# Nanobody substitutions against a Filimonas carboxypeptidase regulatory-like domain

The target is a carboxypeptidase regulatory-like domain-containing protein from Filimonas.

Target sequence (possibly a single domain of the protein): MIMSITDSYRFVPYTIKGSVVAASDQRPLEKVYVSAVMGEEEALTDKNGNFELHTWQHLPITVQVVHADFVSEKVVLTDVSEKQVFRLRKK

Starting nanobody, numbered sequentially along the chain: EVQLLESGGGLVQPGGSLRLSCAASGRPLSLFNTAWFRQAPGKERELVSEITTSNSIKYADSVKGRFTISRDNSKNTLYLQMNSLKPEDTAVYYCNASLYGDDGVEVYWGQGTLVTVSS

None of these binders has been made or tested, so all structures and binding effects are predictions.

## 1. Tyr100→Lys and Asp102→Ala

In the binder's CDR3, Tyr100 rests against target Ser19, Val21 and Val85 and hydrogen-bonds with the backbone of Gln26, while its own backbone bonds to Lys83. Binder Asp102 only grazes target Asn48 and Asn50.

The predicted effect on binding is strongly negative, so the starting design remains the current lead. The variant has no reliable docked position. Lysine is probably a poor replacement for a ring lying on valines, although Ala102 may share the blame.

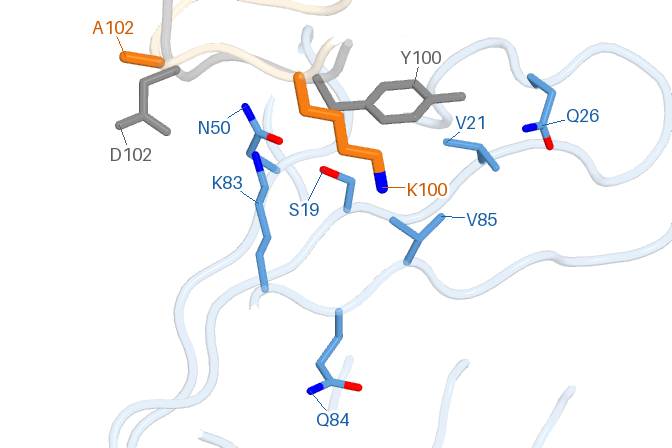
Tyr100→Lys and Asp102→Ala laid onto the earlier pose near target Ser19, Val21, Gln26, Asn50 and Val85, with old side chains gray, new ones orange and target residues blue. Throughout, dashed lines are the polar contacts of just the one model drawn; some don't hold up in repeat predictions, and the text doesn't count them.

## 2. Tyr100→Phe

This substitution keeps the binder's ring against target Ser19, Val21 and Val85 but removes its hydroxyl.

Introduced into the binder, it gives an improved predicted affinity, and the variant becomes the current lead. Phe100 keeps that packing and the backbone bond to Lys83, and now leans on target Gln26 instead of bonding to its backbone. Binder Asn96 and Ser98 gain hydrogen bonds to Gln26. The ring appears to be what matters, and dropping the hydroxyl may let Gln26 settle among other partners.

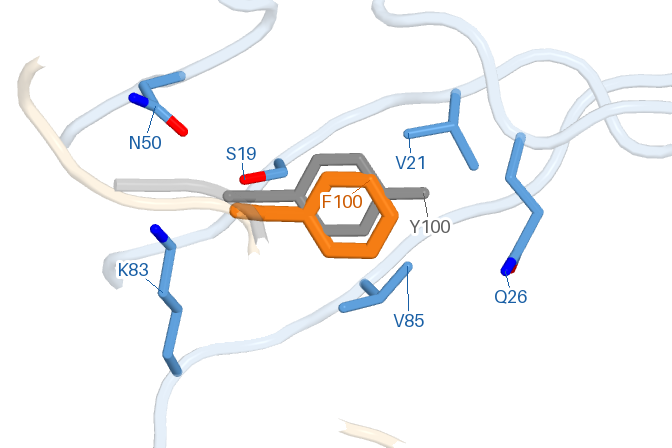
Tyr100→Phe beside target Ser19, Val21, Gln26, Lys83 and Val85.

## 3. Glu50→Gln, Asp103→Thr and Val105→Leu

Binder Glu50, in CDR2, forms a salt bridge with target Arg87. In CDR3, Asp103 brushes target Asn48, and Val105 sits against Pro28 and Asn48.

The likely effect is that binding gets much weaker, and the current lead stays. No dependable complex emerges. Neutralizing the partner of Arg87 is a plausible cause, but these substitutions cannot be separated.

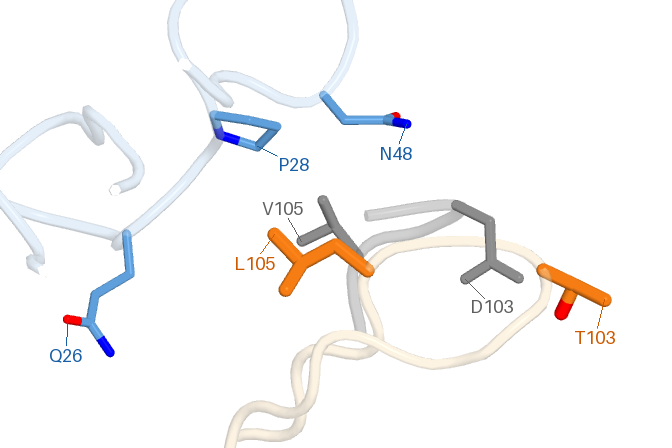
Val105→Leu and Asp103→Thr laid onto the earlier pose near target Gln26, Pro28 and Asn48.

## 4. Gly104→Arg and Val107→Gln

Both CDR3 residues make only slight contact with the target, Gly104 with Asn48 and Val107 with Asp25 and Gln26.

Following these substitutions, predicted binding is enhanced, and both go into the current lead. Gln107 hydrogen-bonds to the backbone of target Asp25 and Gln26, and also bonds with and lies against the Gln26 side chain. Arg104 still only skims Asn48. Elsewhere, binder Arg45 settles against target Ser24, and binder Ser54 against Glu82. The contacts suggest that Gln107 contributes most, since an amide can satisfy polar groups that valine cannot, though it is not tried alone.

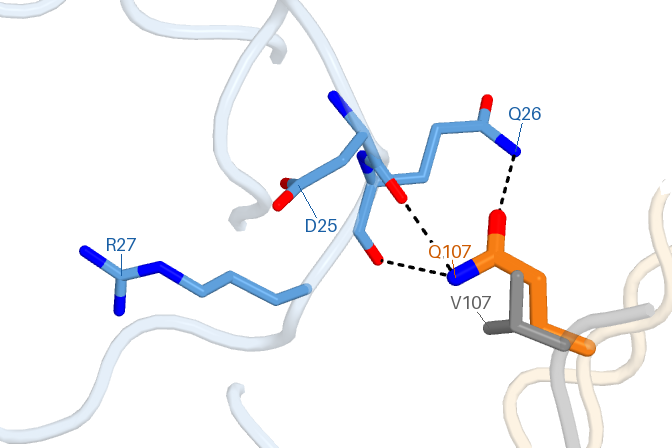
Val107→Gln beside target Asp25, Gln26 and Arg27.

## 5. Ser98→Ala

Binder Ser98, in CDR3, hydrogen-bonds to target Gln26.

The computed effect on binding is positive, and Ala98 joins the current lead. Alanine makes only faint contact with Gln26, so the contacts do not explain the gain. With binder Asn96 and Gln107 also serving Gln26, the hydroxyl may have been redundant.

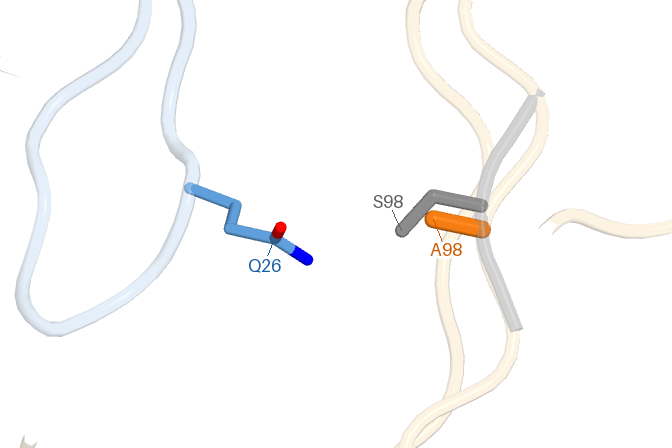
Ser98→Ala next to target Gln26.

## 6. Lys58→Thr, Asp103→Gly and Arg104→Gly

Binder Lys58, in CDR2, puts a positive charge near target Arg87. The backbone of binder Asp103 now bonds to target Asn48, which Arg104 just reaches.

Together these give an improved modelled affinity, and the variant takes over as the current lead. Thr58 has no lasting target contact, and the glycines only brush the target around Asn48. Binder Phe100 loses its packing with target Gln26, Val105 its packing with Pro28, and Gln107 its bond to the Gln26 backbone. Relieved repulsion at Arg87 or a more flexible loop could outweigh those losses, but neither is isolated.

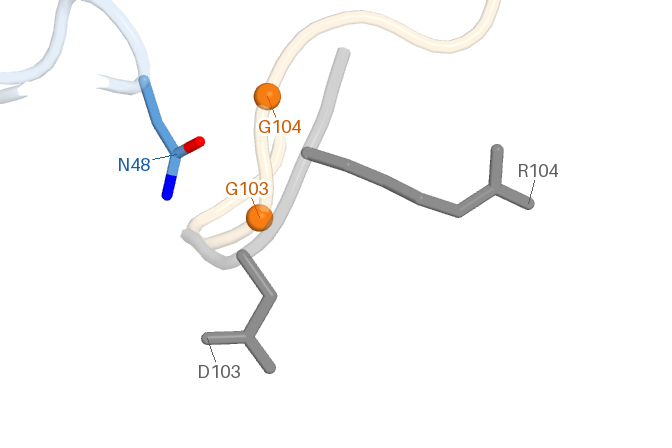
Asp103→Gly and Arg104→Gly near target Asn48.

## 7. Phe100→Val, Asp102→Asn and Gly103→Ser

In the current lead, Phe100 covers target Val21 and Val85, the backbone of Asp102 bonds to target Asn48 and Asn50, and Gly103 grazes Asn48.

Binding is expected to get much weaker, and the variant is dropped. The backbone bonds from binder positions 100 and 102 survive, and Ser103 makes only light contact. Val100 still reaches target Val85 but no longer covers Val21. Valine is probably too small to span the patch, though the other substitutions may contribute.

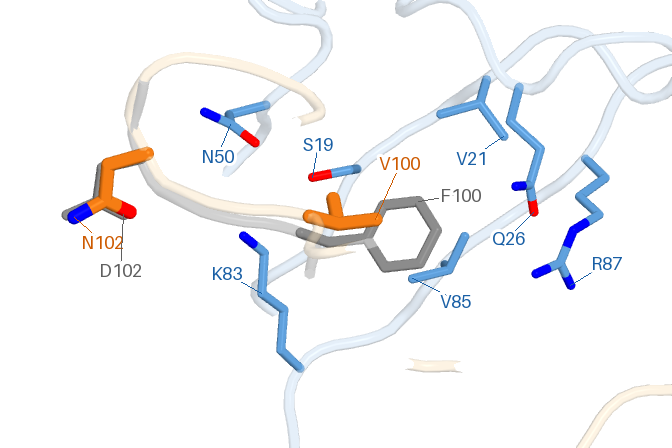
Phe100→Val and Asp102→Asn with target residues including Val21, Asn50, Lys83 and Val85.

## 8. Gly104→Tyr

Binder Gly104 lies in light contact with target Asn48 and Asn50.

Following this substitution, predicted binding is sharply reduced, so glycine stays. The ring adds no real packing, and binder Asp102 loses its backbone bonds to both asparagines. New bonds from binder Gly103 to target Asn48 and from Gln107 to the Gln26 backbone apparently do not compensate. Tyrosine seems to reshape the loop, although an earlier lead carried arginine here, so glycine is not required in every context.

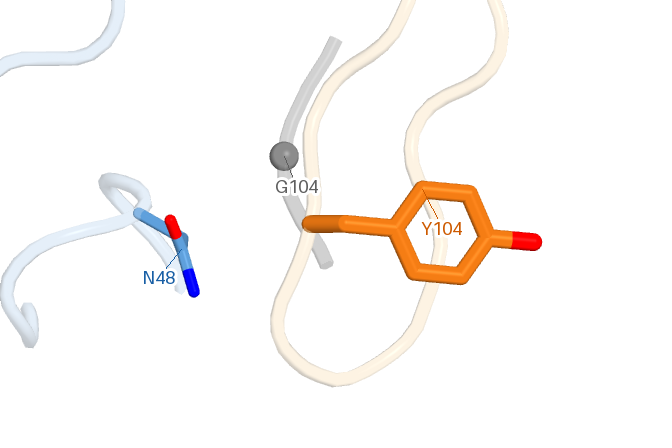
Gly104→Tyr near target Asn48.

## 9. Gly103→Val

Binder Gly103 makes only passing contact with target Asn48.

The predicted effect on binding is neutral, and the current lead is kept. Val103 hardly engages Asn48 either. Binder Phe100 regains packing with target Gln26, and Val105 with Pro28, without a clear benefit. Position 103 seems to have room for a side chain but little for it to grip.

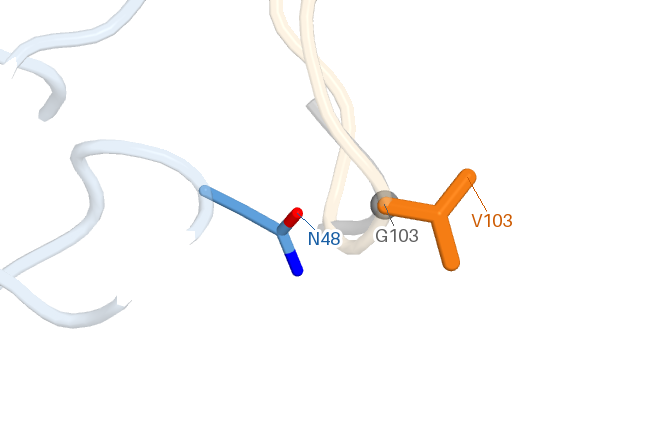
Gly103→Val near target Asn48.

## 10. Asn96→Val and Gly104→Arg

Binder Asn96, at the base of CDR3, hydrogen-bonds to target Gln26, while Gly104 skims target Asn48 and Asn50.

The pair gives a severely compromised predicted affinity and is not kept. The binder finds no trustworthy placement. Valine cannot replace the side-chain bond to Gln26, and Arg104 was tolerated in variant 4, which points toward position 96. The loop has changed since then, however, so arginine could also be responsible.

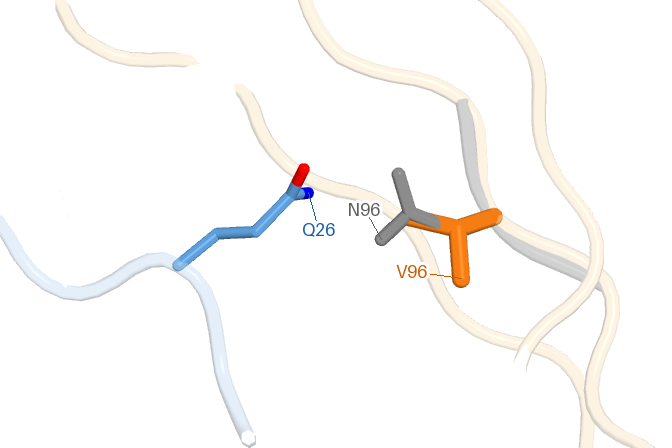
Asn96→Val laid onto the earlier pose beside target Gln26.

## 11. Thr53→Ser

Binder Thr53, in CDR2, has no persistent contact with the target.

Binding is likely to get neither stronger nor weaker, and the current lead keeps threonine. Ser53 also stays clear of the target, so the missing methyl group presumably matters little.

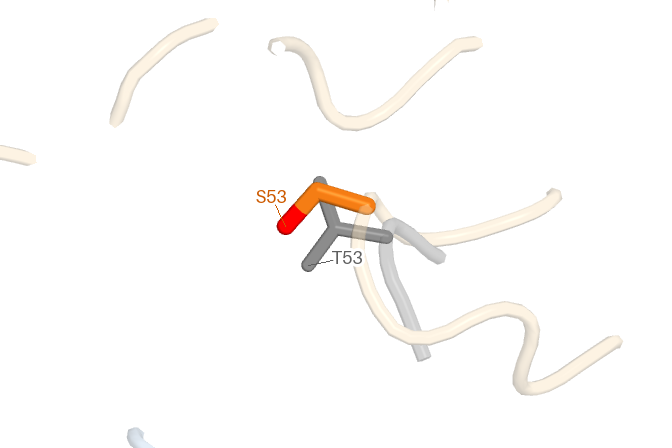
Thr53→Ser, with no target residue close enough to be drawn.

## 12. Gly103→Leu and Gly104→Pro

Both binder glycines graze target Asn48, and Gly104 also reaches target Asn50.

After these substitutions, modelled binding is greatly reduced, and the current lead stands. Leu103 rests against Asn48 and binder Phe100 against target Gln26, but Pro104 has no stable contact. As with Tyr104, binder Asp102 loses its backbone bonds to target Asn48 and Asn50. Since position 103 accepts valine, proline's rigid backbone is the likelier cause.

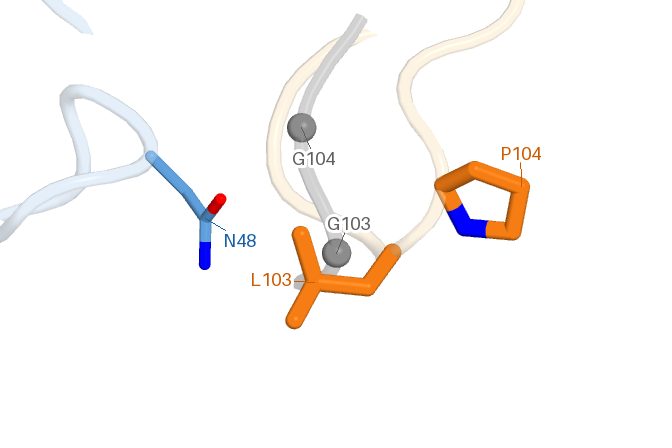
Gly103→Leu and Gly104→Pro near target Asn48.

## 13. Glu50→Trp

Here the binder's salt-bridge partner for target Arg87 is replaced on its own.

The computed effect on binding is strongly negative, so Glu50 stays. The complex can no longer be modelled with confidence. Tryptophan both removes the charge and adds bulk, but the similar result with glutamine in variant 3 fits the idea that Arg87 needs an acidic partner.

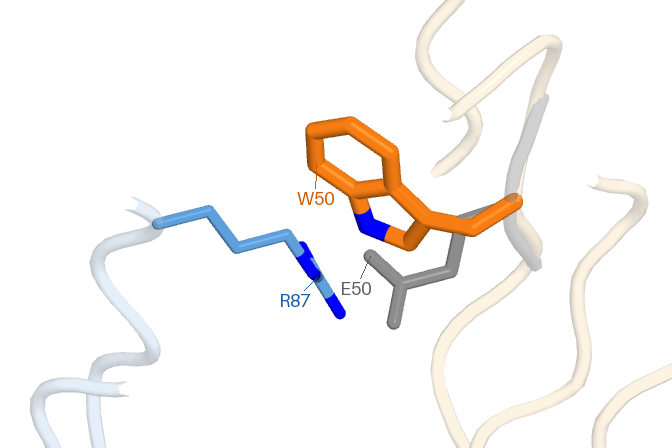
Glu50→Trp laid onto the earlier pose next to target Arg87.

## 14. Gly101→Trp and Gln107→His

The backbone of binder Gly101 bonds to target Asn50. Binder Gln107 bonds to target Gln26 and the backbone of Asp25.

These substitutions give a badly compromised predicted affinity, and neither is carried forward. No convincing binding mode is found. Tryptophan may crowd a close backbone approach, or histidine may fail to reproduce the reach and bonding of glutamine.

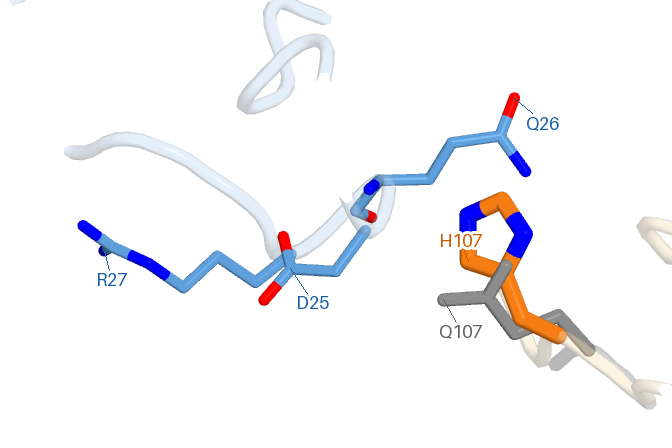
Gln107→His laid onto the earlier pose near target Asp25, Gln26 and Arg27.

## 15. Gly103→His

This puts a polar ring where binder Gly103 lightly touches target Asn48.

Binding is expected to be about as strong as before, and the current lead is unchanged. His103 contacts Asn48 no more firmly than glycine does. As with valine, the side chain probably points mostly into solvent.

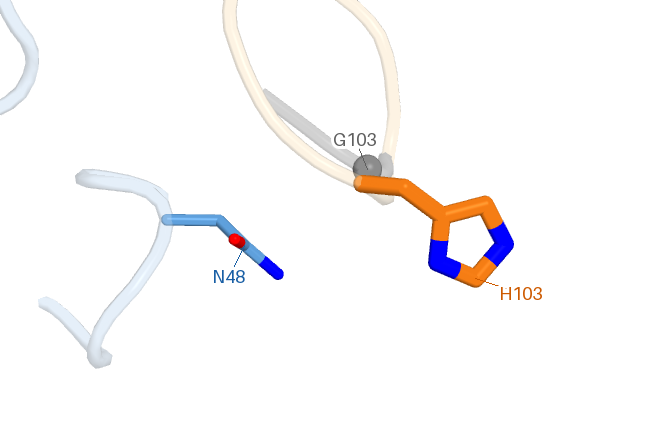
Gly103→His near target Asn48.

## 16. Ser54→Asp, Gly101→Leu and Val105→Ser

Binder Ser54, in CDR2, hydrogen-bonds to target Glu82. Gly101 bonds through its backbone to target Asn50, and Val105 now only brushes target Val21, Gln26 and Pro28.

Following these substitutions, predicted binding is much reduced, and the variant is set aside. Asp54 sits against Glu82, bringing negative charges together. Leu101 keeps the backbone bond, Ser105 just reaches Pro28, and binder Phe100 gains packing with target Ser19 and Gln26. Charge repulsion is the most visible problem, though the loop substitutions could also cost something.

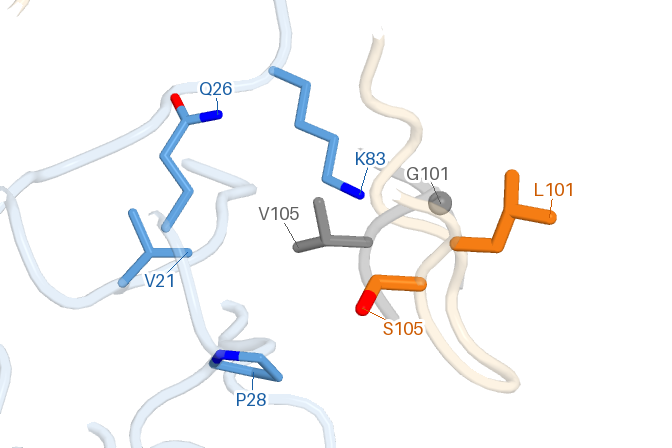
Gly101→Leu and Val105→Ser near target Val21, Gln26, Pro28 and Lys83.

## 17. Ser54→His

Histidine replaces the binder serine that hydrogen-bonds to target Glu82.

The modelled effect on binding is neutral, so the current lead keeps serine. His54 lies against Glu82 without the hydrogen bond. Binder Val105 regains packing with target Pro28, and Gln107 its bond to the Gln26 backbone. The serine's bond therefore looks replaceable, at least by a residue that brings no negative charge.

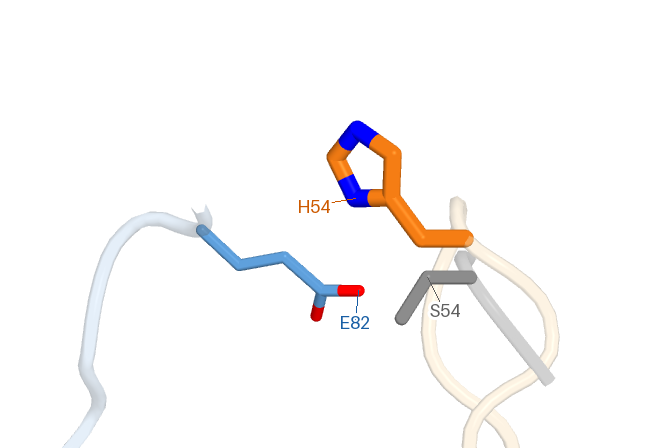
Ser54→His beside target Glu82.

## What this target wants from a binder

The best design overall is variant 6, which differs from the start by Lys58→Thr, Ser98→Ala, Tyr100→Phe, Asp103→Gly and Val107→Gln. It is predicted to bind far better than the starting nanobody, with a confidently modelled interface.

Final sequence: EVQLLESGGGLVQPGGSLRLSCAASGRPLSLFNTAWFRQAPGKERELVSEITTSNSITYADSVKGRFTISRDNSKNTLYLQMNSLKPEDTAVYYCNAALFGDGGVEQYWGQGTLVTVSS

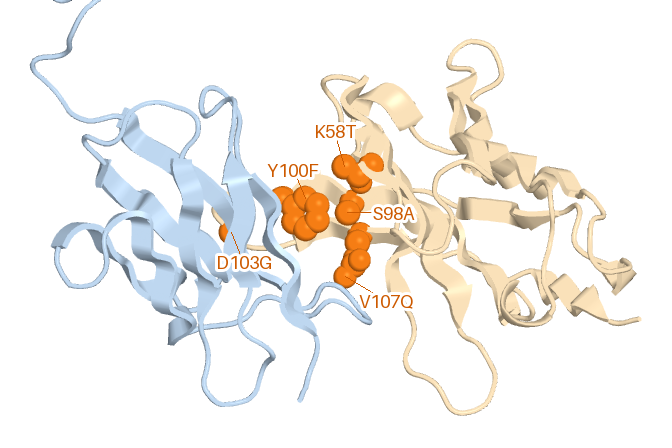
The whole final complex, with the target pale blue, the binder pale orange and side chains that differ from the start as orange spheres.

The predictions favor an aromatic ring at binder position 100, preferably phenylalanine, over target Val21 and Val85. They also favor glutamate at binder position 50 opposite target Arg87, with a neutral residue in place of the nearby Lys58.

Around target Asp25 and Gln26, the preferred arrangement has amides at binder positions 96 and 107 and alanine at 98. The binder's framework supports this, with Phe37 on target Gln26, Trp109 on Asp25, Arg45 on Ser24 and Leu47 on Arg87.

Target Asn48 and Asn50 are held by the backbone of binder Gly101 and Asp102, and glycine at 104 appears to help keep that loop in shape. There is more freedom at binder position 103 (glycine, valine or histidine), 53 (threonine or serine) and 54 (serine or histidine).

The clearest things to avoid in the binder, on these predictions, are tryptophan at 50 and tyrosine at 104. Evidence from combined substitutions also argues against lysine or valine at 100, valine at 96, proline at 104, large side chains at 101, and an acid at 54 facing target Glu82.